The target was a DUF3108 domain-containing protein.

Target sequence: MNYLLLALCLGSFTCCQAQLVPSRQAYETKWAKPETGAMTWYVLRDTAAFELGSVTSQVVDSKDQLTLITTVTLKGMKGTWVDSSICAKATLKPIRHVSYNGQRDMVLDFDRVVTGFYTDKRLGKTTRISDTTRAAYFDSNIYPLLIRWLPLKEGFTQKLAIYDYNPSAKTGVITASVNEVSSSTYTSRKAGTRAVWLVDVTDEISNGKSRYFIDKADRKLWKQTIEAGGRSMMMVAVE

Starting minibinder sequence: MTPKQMLEAIEFYLDNFEDFKEEFRKELKEAGGDVKKLSAETKERFEGYKEFLRGTDEDKLEELLALLNE

All structures and binding outcomes here were computed, and none was tested by experiment.

## Mutant 1: F12R, Y13F

In the starting design, the first reference, binder Phe12 lay against target Met77, Gly102 and Gln103, while binder Tyr13 touched target Leu74 and Met77 and hydrogen-bonded to the Lys75 backbone. Once F12R and Y13F were introduced, the predicted interaction weakened. The arginine gained hydrogen bonds but sat near target Arg104, and the phenylalanine, lacking a hydroxyl, lost the backbone bond. Either charge repulsion or that loss could have been responsible.

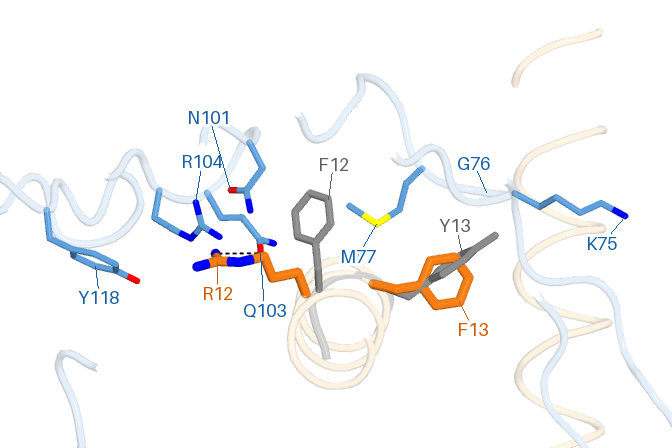
F12R and Y13F, with old side chains gray, new ones orange, and target residues including Lys75, Met77 and Arg104 blue. Throughout, dashed lines are the polar contacts of just the one model drawn; the text follows the consensus of the predictions, so the two can differ.

## Mutant 2: G55Q, D57W

Binder Gly55 and Asp57, around the end of helix 2, both grazed target Arg45. The bottom line on G55Q with D57W was poorer predicted binding. The glutamine met target Arg45 and the tryptophan target Arg231, but binder Tyr13 lost its hydrogen bond, suggesting that the added bulk shifted the binder.

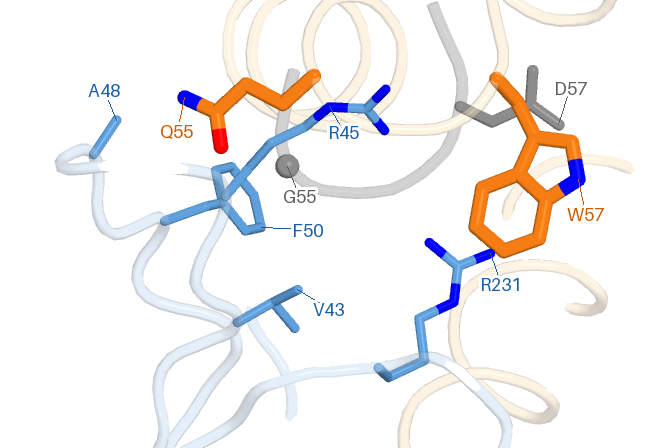
G55Q and D57W with target Val43, Arg45, Phe50 and Arg231.

## Mutant 3: L7M, D15N, E51R

Binder Leu7 touched target Ala228 and Gly229, binder Asp15 paired with target Arg122, and binder Glu51 rested on target Phe50 and Glu51. When we introduced L7M, D15N and E51R, we saw roughly steady predicted binding. The methionine additionally reached target Arg231 and Met233, perhaps offsetting the lost salt bridge at position 15 and packing at 51. The reference stayed.

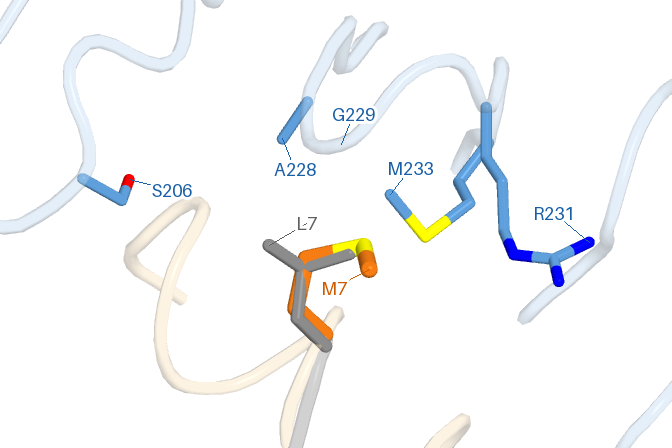
L7M with target Ala228, Gly229, Arg231 and Met233.

## Mutant 4: T2M, E8W, F12Q

Binder Thr2 touched target Tyr143 and Pro144, binder Glu8 formed a salt bridge with target Arg104, and binder Phe12 covered target Met77. Predicted affinity for the T2M, E8W, F12Q mutant stayed about the same. The salt bridge and that Met77 contact disappeared, but the methionine added target Ser140 and Asn141 and the tryptophan lay against target Trp81 and Arg104, possibly compensating.

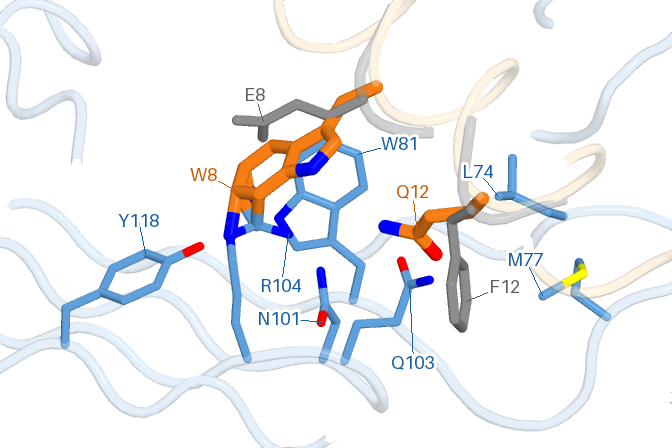
F12Q and E8W with target Met77, Trp81, Gln103 and Arg104.

## Mutant 5: D15N, F52Y, E58H

Binder Asp15 and Glu58 paired with target Arg122 and Arg45 respectively, and binder Phe52 touched target Leu52. The D15N, F52Y, E58H mutant probably bound worse, according to the prediction. The tyrosine added contact with target Val43, but both salt bridges vanished. Since D15N had been tolerated in mutant 3, suspicion fell more on the other two mutations.

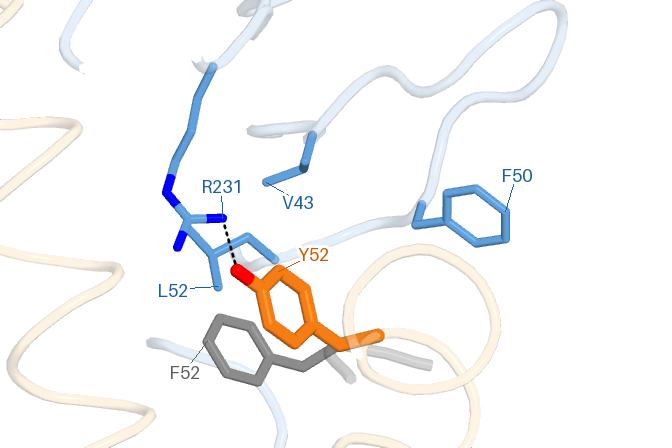
F52Y with target Val43, Phe50 and Leu52.

## Mutant 6: T2S, G48D

Binder Thr2 sat against target Tyr143 and Pro144, while binder Gly48 scarcely reached target Lys75 and Gly76. With T2S and G48D present, the binder's modelled hold loosened. The aspartate gained a salt bridge to target Lys75, but the serine lost target Pro144, and contacts with target Leu74 and Met77 thinned. Lost packing may have outweighed the new charge pair.

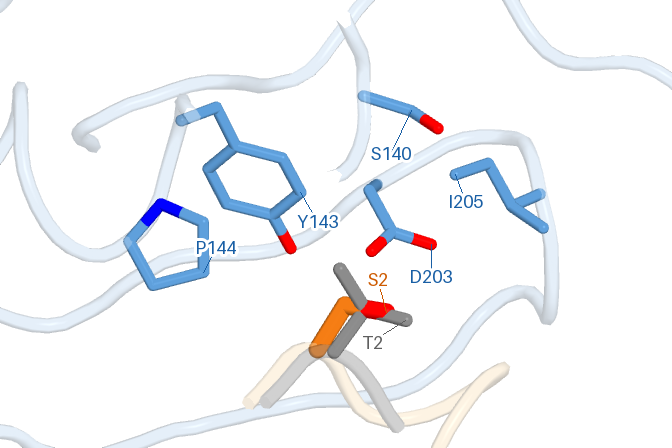
T2S with target Tyr143, Pro144 and Ile205.

## Mutant 7: K4E, L7K

Binder Lys4 paired with target Asp164, and binder Leu7 covered target Ala228 and Gly229. Once K4E and L7K were introduced, the computed interaction weakened. The glutamate traded the salt bridge for a hydrogen bond to target Asn166, while the new lysine only brushed target Gly229. A charged side chain probably suited that small nonpolar patch poorly.

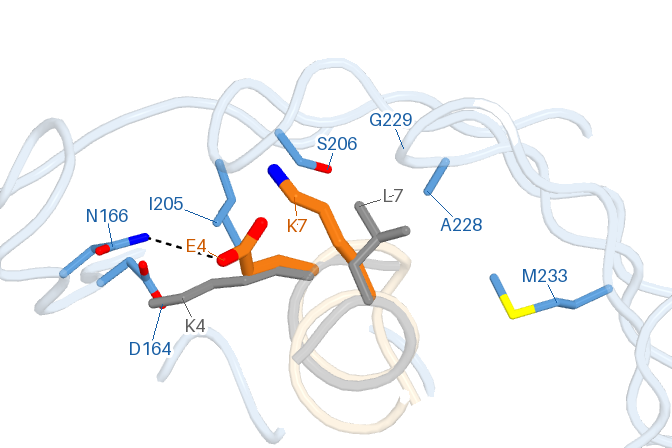
K4E and L7K with target Asp164, Asn166, Ala228 and Gly229.

## Mutant 8: Q5V, F52R

Binder Gln5 hydrogen-bonded to target Asn141, and binder Phe52 leaned on target Leu52. The verdict on Q5V with F52R was poorer predicted binding. The valine touched target Trp41 but could not supply the hydrogen bond, and the arginine left target Leu52 for Lys75. Each mutation removed a chemically well-matched contact, so either might have hurt.

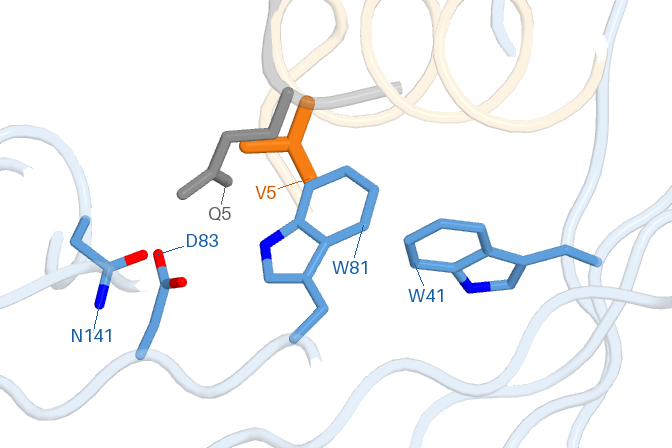
Q5V with target Trp41, Trp81 and Asn141.

## Mutant 9: M1L, E41K, R54P

Binder Met1 nestled against target Val55, Val72 and Met235, binder Glu41 paired with target Lys78, and the backbone of binder Arg54 hydrogen-bonded to target Arg45. When we introduced M1L, E41K and R54P, we saw looser predicted binding. The leucine kept the same partners, but the salt bridge and backbone bond were lost, making those likelier causes. Proline may also have strained helix 2.

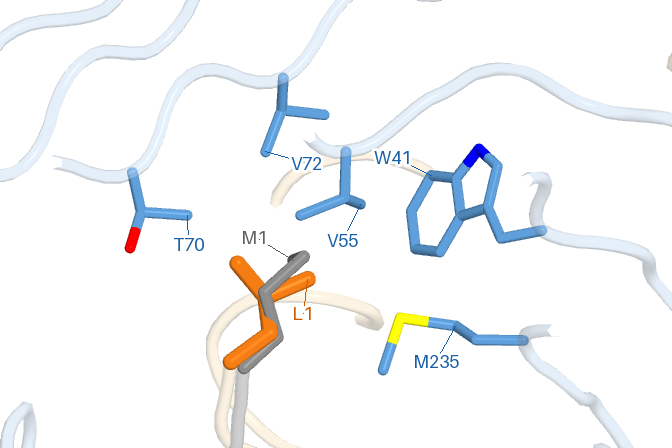
M1L with target Val55, Val72 and Met235.

## Mutant 10: E8Q, F12D, R54K

Binder Glu8 paired with target Arg104, binder Phe12 touched target Met77 and Gln103, and binder Arg54 met target Arg45 and Phe50. The E8Q, F12D, R54K mutant was predicted to bind about equally and was not kept. The aspartate took over the salt bridge to target Arg104 and the lysine preserved the contacts at 54, apparently an even exchange.

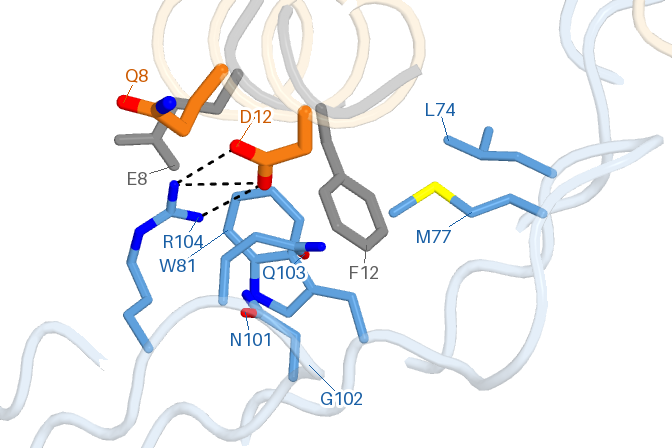
F12D and E8Q with target Trp81, Gln103 and Arg104.

## Mutant 11: Q5D, R54Y, E58K

Binder Gln5 hydrogen-bonded to target Asn141, while binder Arg54 and Glu58 held target Arg45 by a backbone bond and a salt bridge. Predicted affinity for the Q5D, R54Y, E58K mutant went down. All three interactions disappeared, and the lysine placed a positive charge beside target Arg45, plausibly adding repulsion.

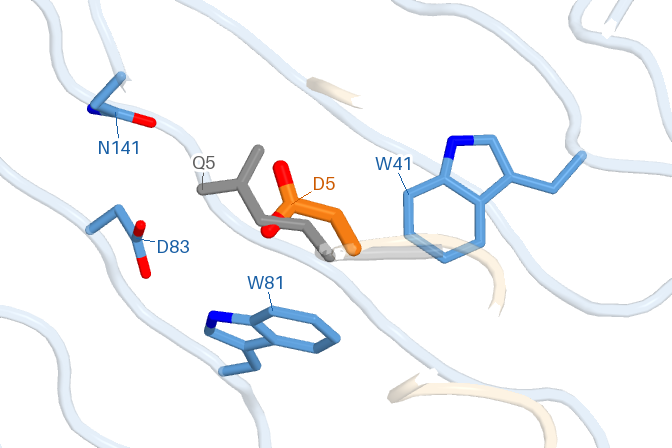
Q5D with target Trp81, Asp83 and Asn141.

## Mutant 12: R54A

Binder Arg54, in helix 2, lay against target Phe50 and bonded through its backbone to target Arg45. With R54A present, the binder's predicted hold tightened, and this mutant became the reference. Alanine kept both contacts, so the long side chain appeared dispensable. Its preference for helices, or the removal of positive charge near target Arg45, may have helped; the contacts alone did not explain the gain.

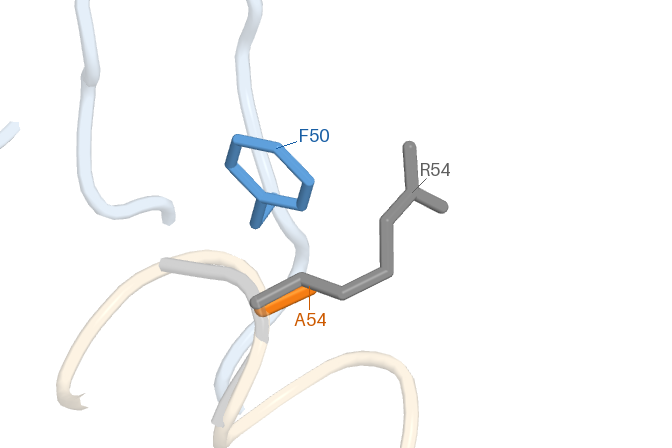
R54A with target Phe50.

## Mutant 13: F12D, L14Q, N16D

In the new reference, binder Phe12 touched target Met77, Trp81, Gly102 and Gln103, binder Leu14 grazed target Arg231, and binder Asn16 met target Met77. Once F12D, L14Q and N16D were introduced, the predicted interaction strengthened, and all three joined the reference. Binder Asp12 hydrogen-bonded to target Asn101, binder Asp16 stayed on target Met77, and the glutamine had no lasting contact. Extra negative charge may have suited target Arg104 and Arg122. That would fit mutant 10, where F12D came with the loss of another acid and brought no gain.

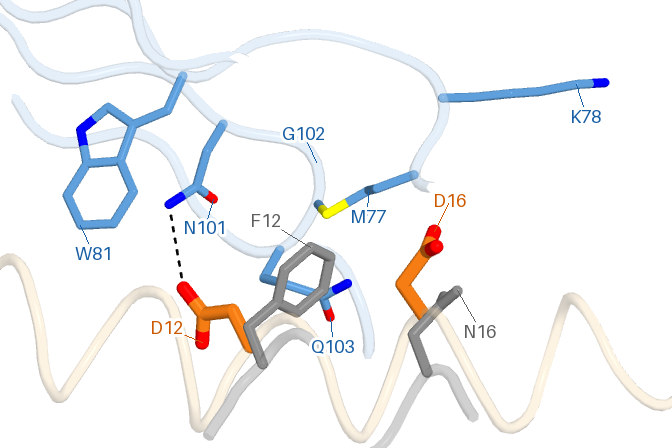
F12D and N16D with target Met77, Asn101 and Gln103.

## Mutant 14: P3V, A54I

Binder Pro3 fitted against target Gly208 and Ile226, and binder Ala54 against target Phe50. The bottom line on P3V with A54I was poorer computed binding. The isoleucine kept alanine's contacts, whereas the valine exchanged target Gly208 for Ser206, and binder Met1 and Leu7 each lost a partner. The start of helix 1 may have been unseated, though bulk at 54 could also have mattered.

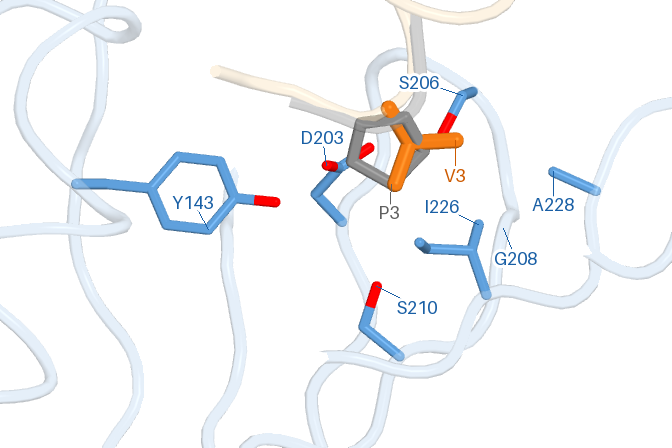
P3V with target Ser206, Gly208 and Ile226.

## Mutant 15: E51N

Binder Glu51 touched target Phe50 and Glu51 and by now also formed a salt bridge with target Lys75. When we introduced E51N, we saw looser predicted binding. Asparagine removed the like-charge pairing with target Glu51 but forfeited the bridge, which probably mattered more. E51R had been tolerated in mutant 3, whose reference lacked that bridge.

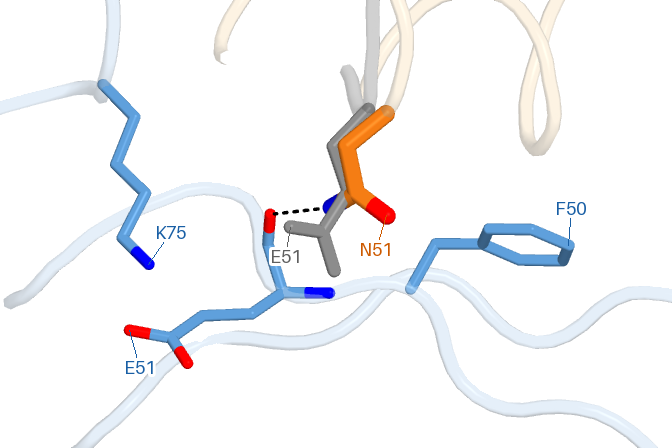
E51N with target Phe50, Glu51 and Lys75.

## Mutant 16: K4Y, Y13H

Binder Lys4 engaged target Asp164, Tyr165 and Ile205, and binder Tyr13 lay along target Leu74, Lys75 and Met77. Predicted affinity for the K4Y, Y13H mutant went up, making it the reference. The new tyrosine hydrogen-bonded to target Asn166 and rested on target Asn166, Ile205 and Ser206, while the histidine preserved the bond to the target Lys75 backbone. Aromatic packing may have repaid the lost Asp164 salt bridge, although neither mutation was tested alone.

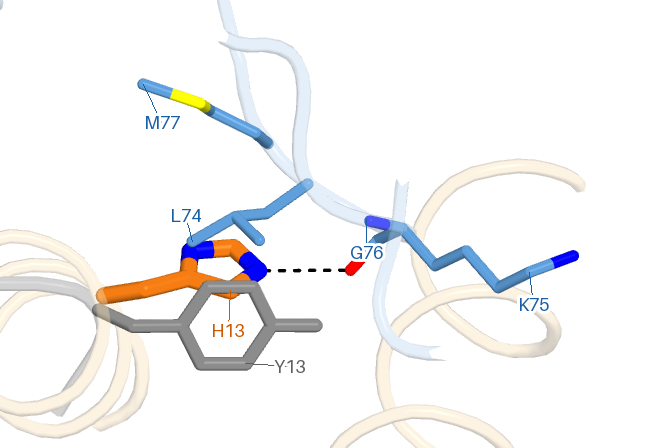
Y13H with target Leu74, Lys75, Gly76 and Met77.

## Mutant 17: M6R, H13Y, G55Y

Binder Met6 sat among target Trp41, Ile226, Met233 and Met235, binder His13 bonded to the target Lys75 backbone, and binder Gly55 skimmed target Phe50 and its surroundings. The M6R, H13Y, G55Y mutant probably bound worse, as modelled. Tyrosine kept the bond at 13 and met target Phe50 at 55. The arginine retained methionine's nonpolar neighbours, where burying a charge was likely costly, though its effect was not isolated.

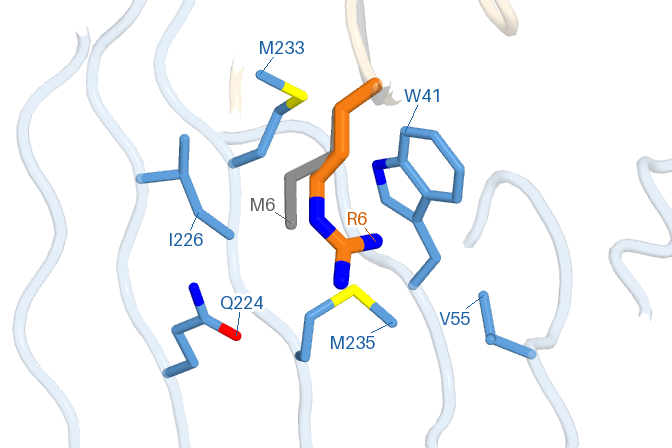
M6R with target Trp41, Ile226, Met233 and Met235.

## Mutant 18: D12S, G48Q, G55R

Binder Asp12 contacted target Gln103, binder Gly48 grazed target Lys75 and Gly76, and binder Gly55 lightly touched target Val43, Arg45, Phe50 and Arg231. With D12S, G48Q and G55R present, the binder's predicted hold loosened sharply. Both glycine replacements gained contacts, but the hydrogen bond at 12 vanished, and binder Ala54 and Glu58 lost packing. Crowding, together with a more positive binder facing several target arginines, may have caused the large drop.

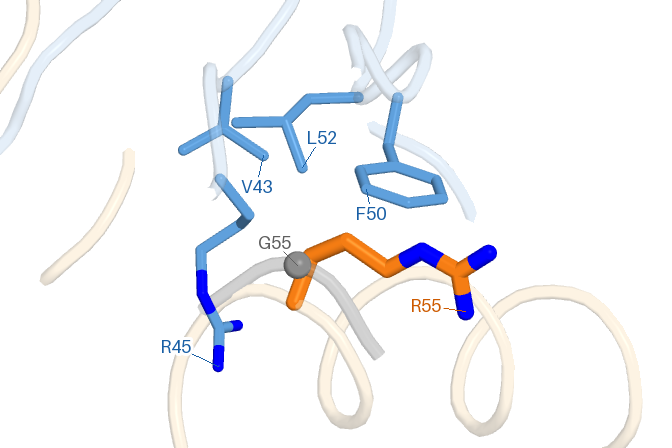
G55R with target Val43, Arg45 and Phe50.

## The resulting design

Mutant 16 was the best overall and was predicted to bind far better than the starting design. It carried K4Y, F12D, Y13H, L14Q, N16D and R54A.

Final sequence: MTPYQMLEAIEDHQDDFEDFKEEFRKELKEAGGDVKKLSAETKERFEGYKEFLAGTDEDKLEELLALLNE

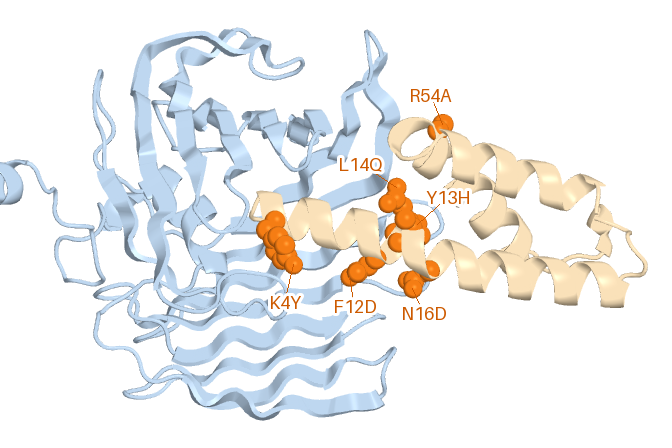
The whole final complex, with the target pale blue, the binder pale orange and side chains changed from the start as orange spheres.

## What the predictions favored

Helix 1 and the residues just before it carried most of the interface. The predictions favored keeping binder Met1, Pro3, Met6 and Leu7 as a nonpolar face against the target surface around Trp41, Val55, Ile226 and Met233. Beside that face, they favored tyrosine at 4, a hydrogen-bonding glutamine at 5, and a ring at 13 able to bond to the target Lys75 backbone. Acids at 8, 12 and 16 suited the region around target Gln103, Arg104 and Arg122.

Further along the binder, the favored pattern was phenylalanine at 52, alanine at 54, and glutamates at 51 and 58 to pair with target Lys75 and Arg45.

The predictions argued against positive charge at 6, 7, 12, 52 or 58, and against replacing the glycines at 48 and 55, even when that added contacts. Only R54A and E51N were tested alone, so the other preferences remained inferences from combined mutations.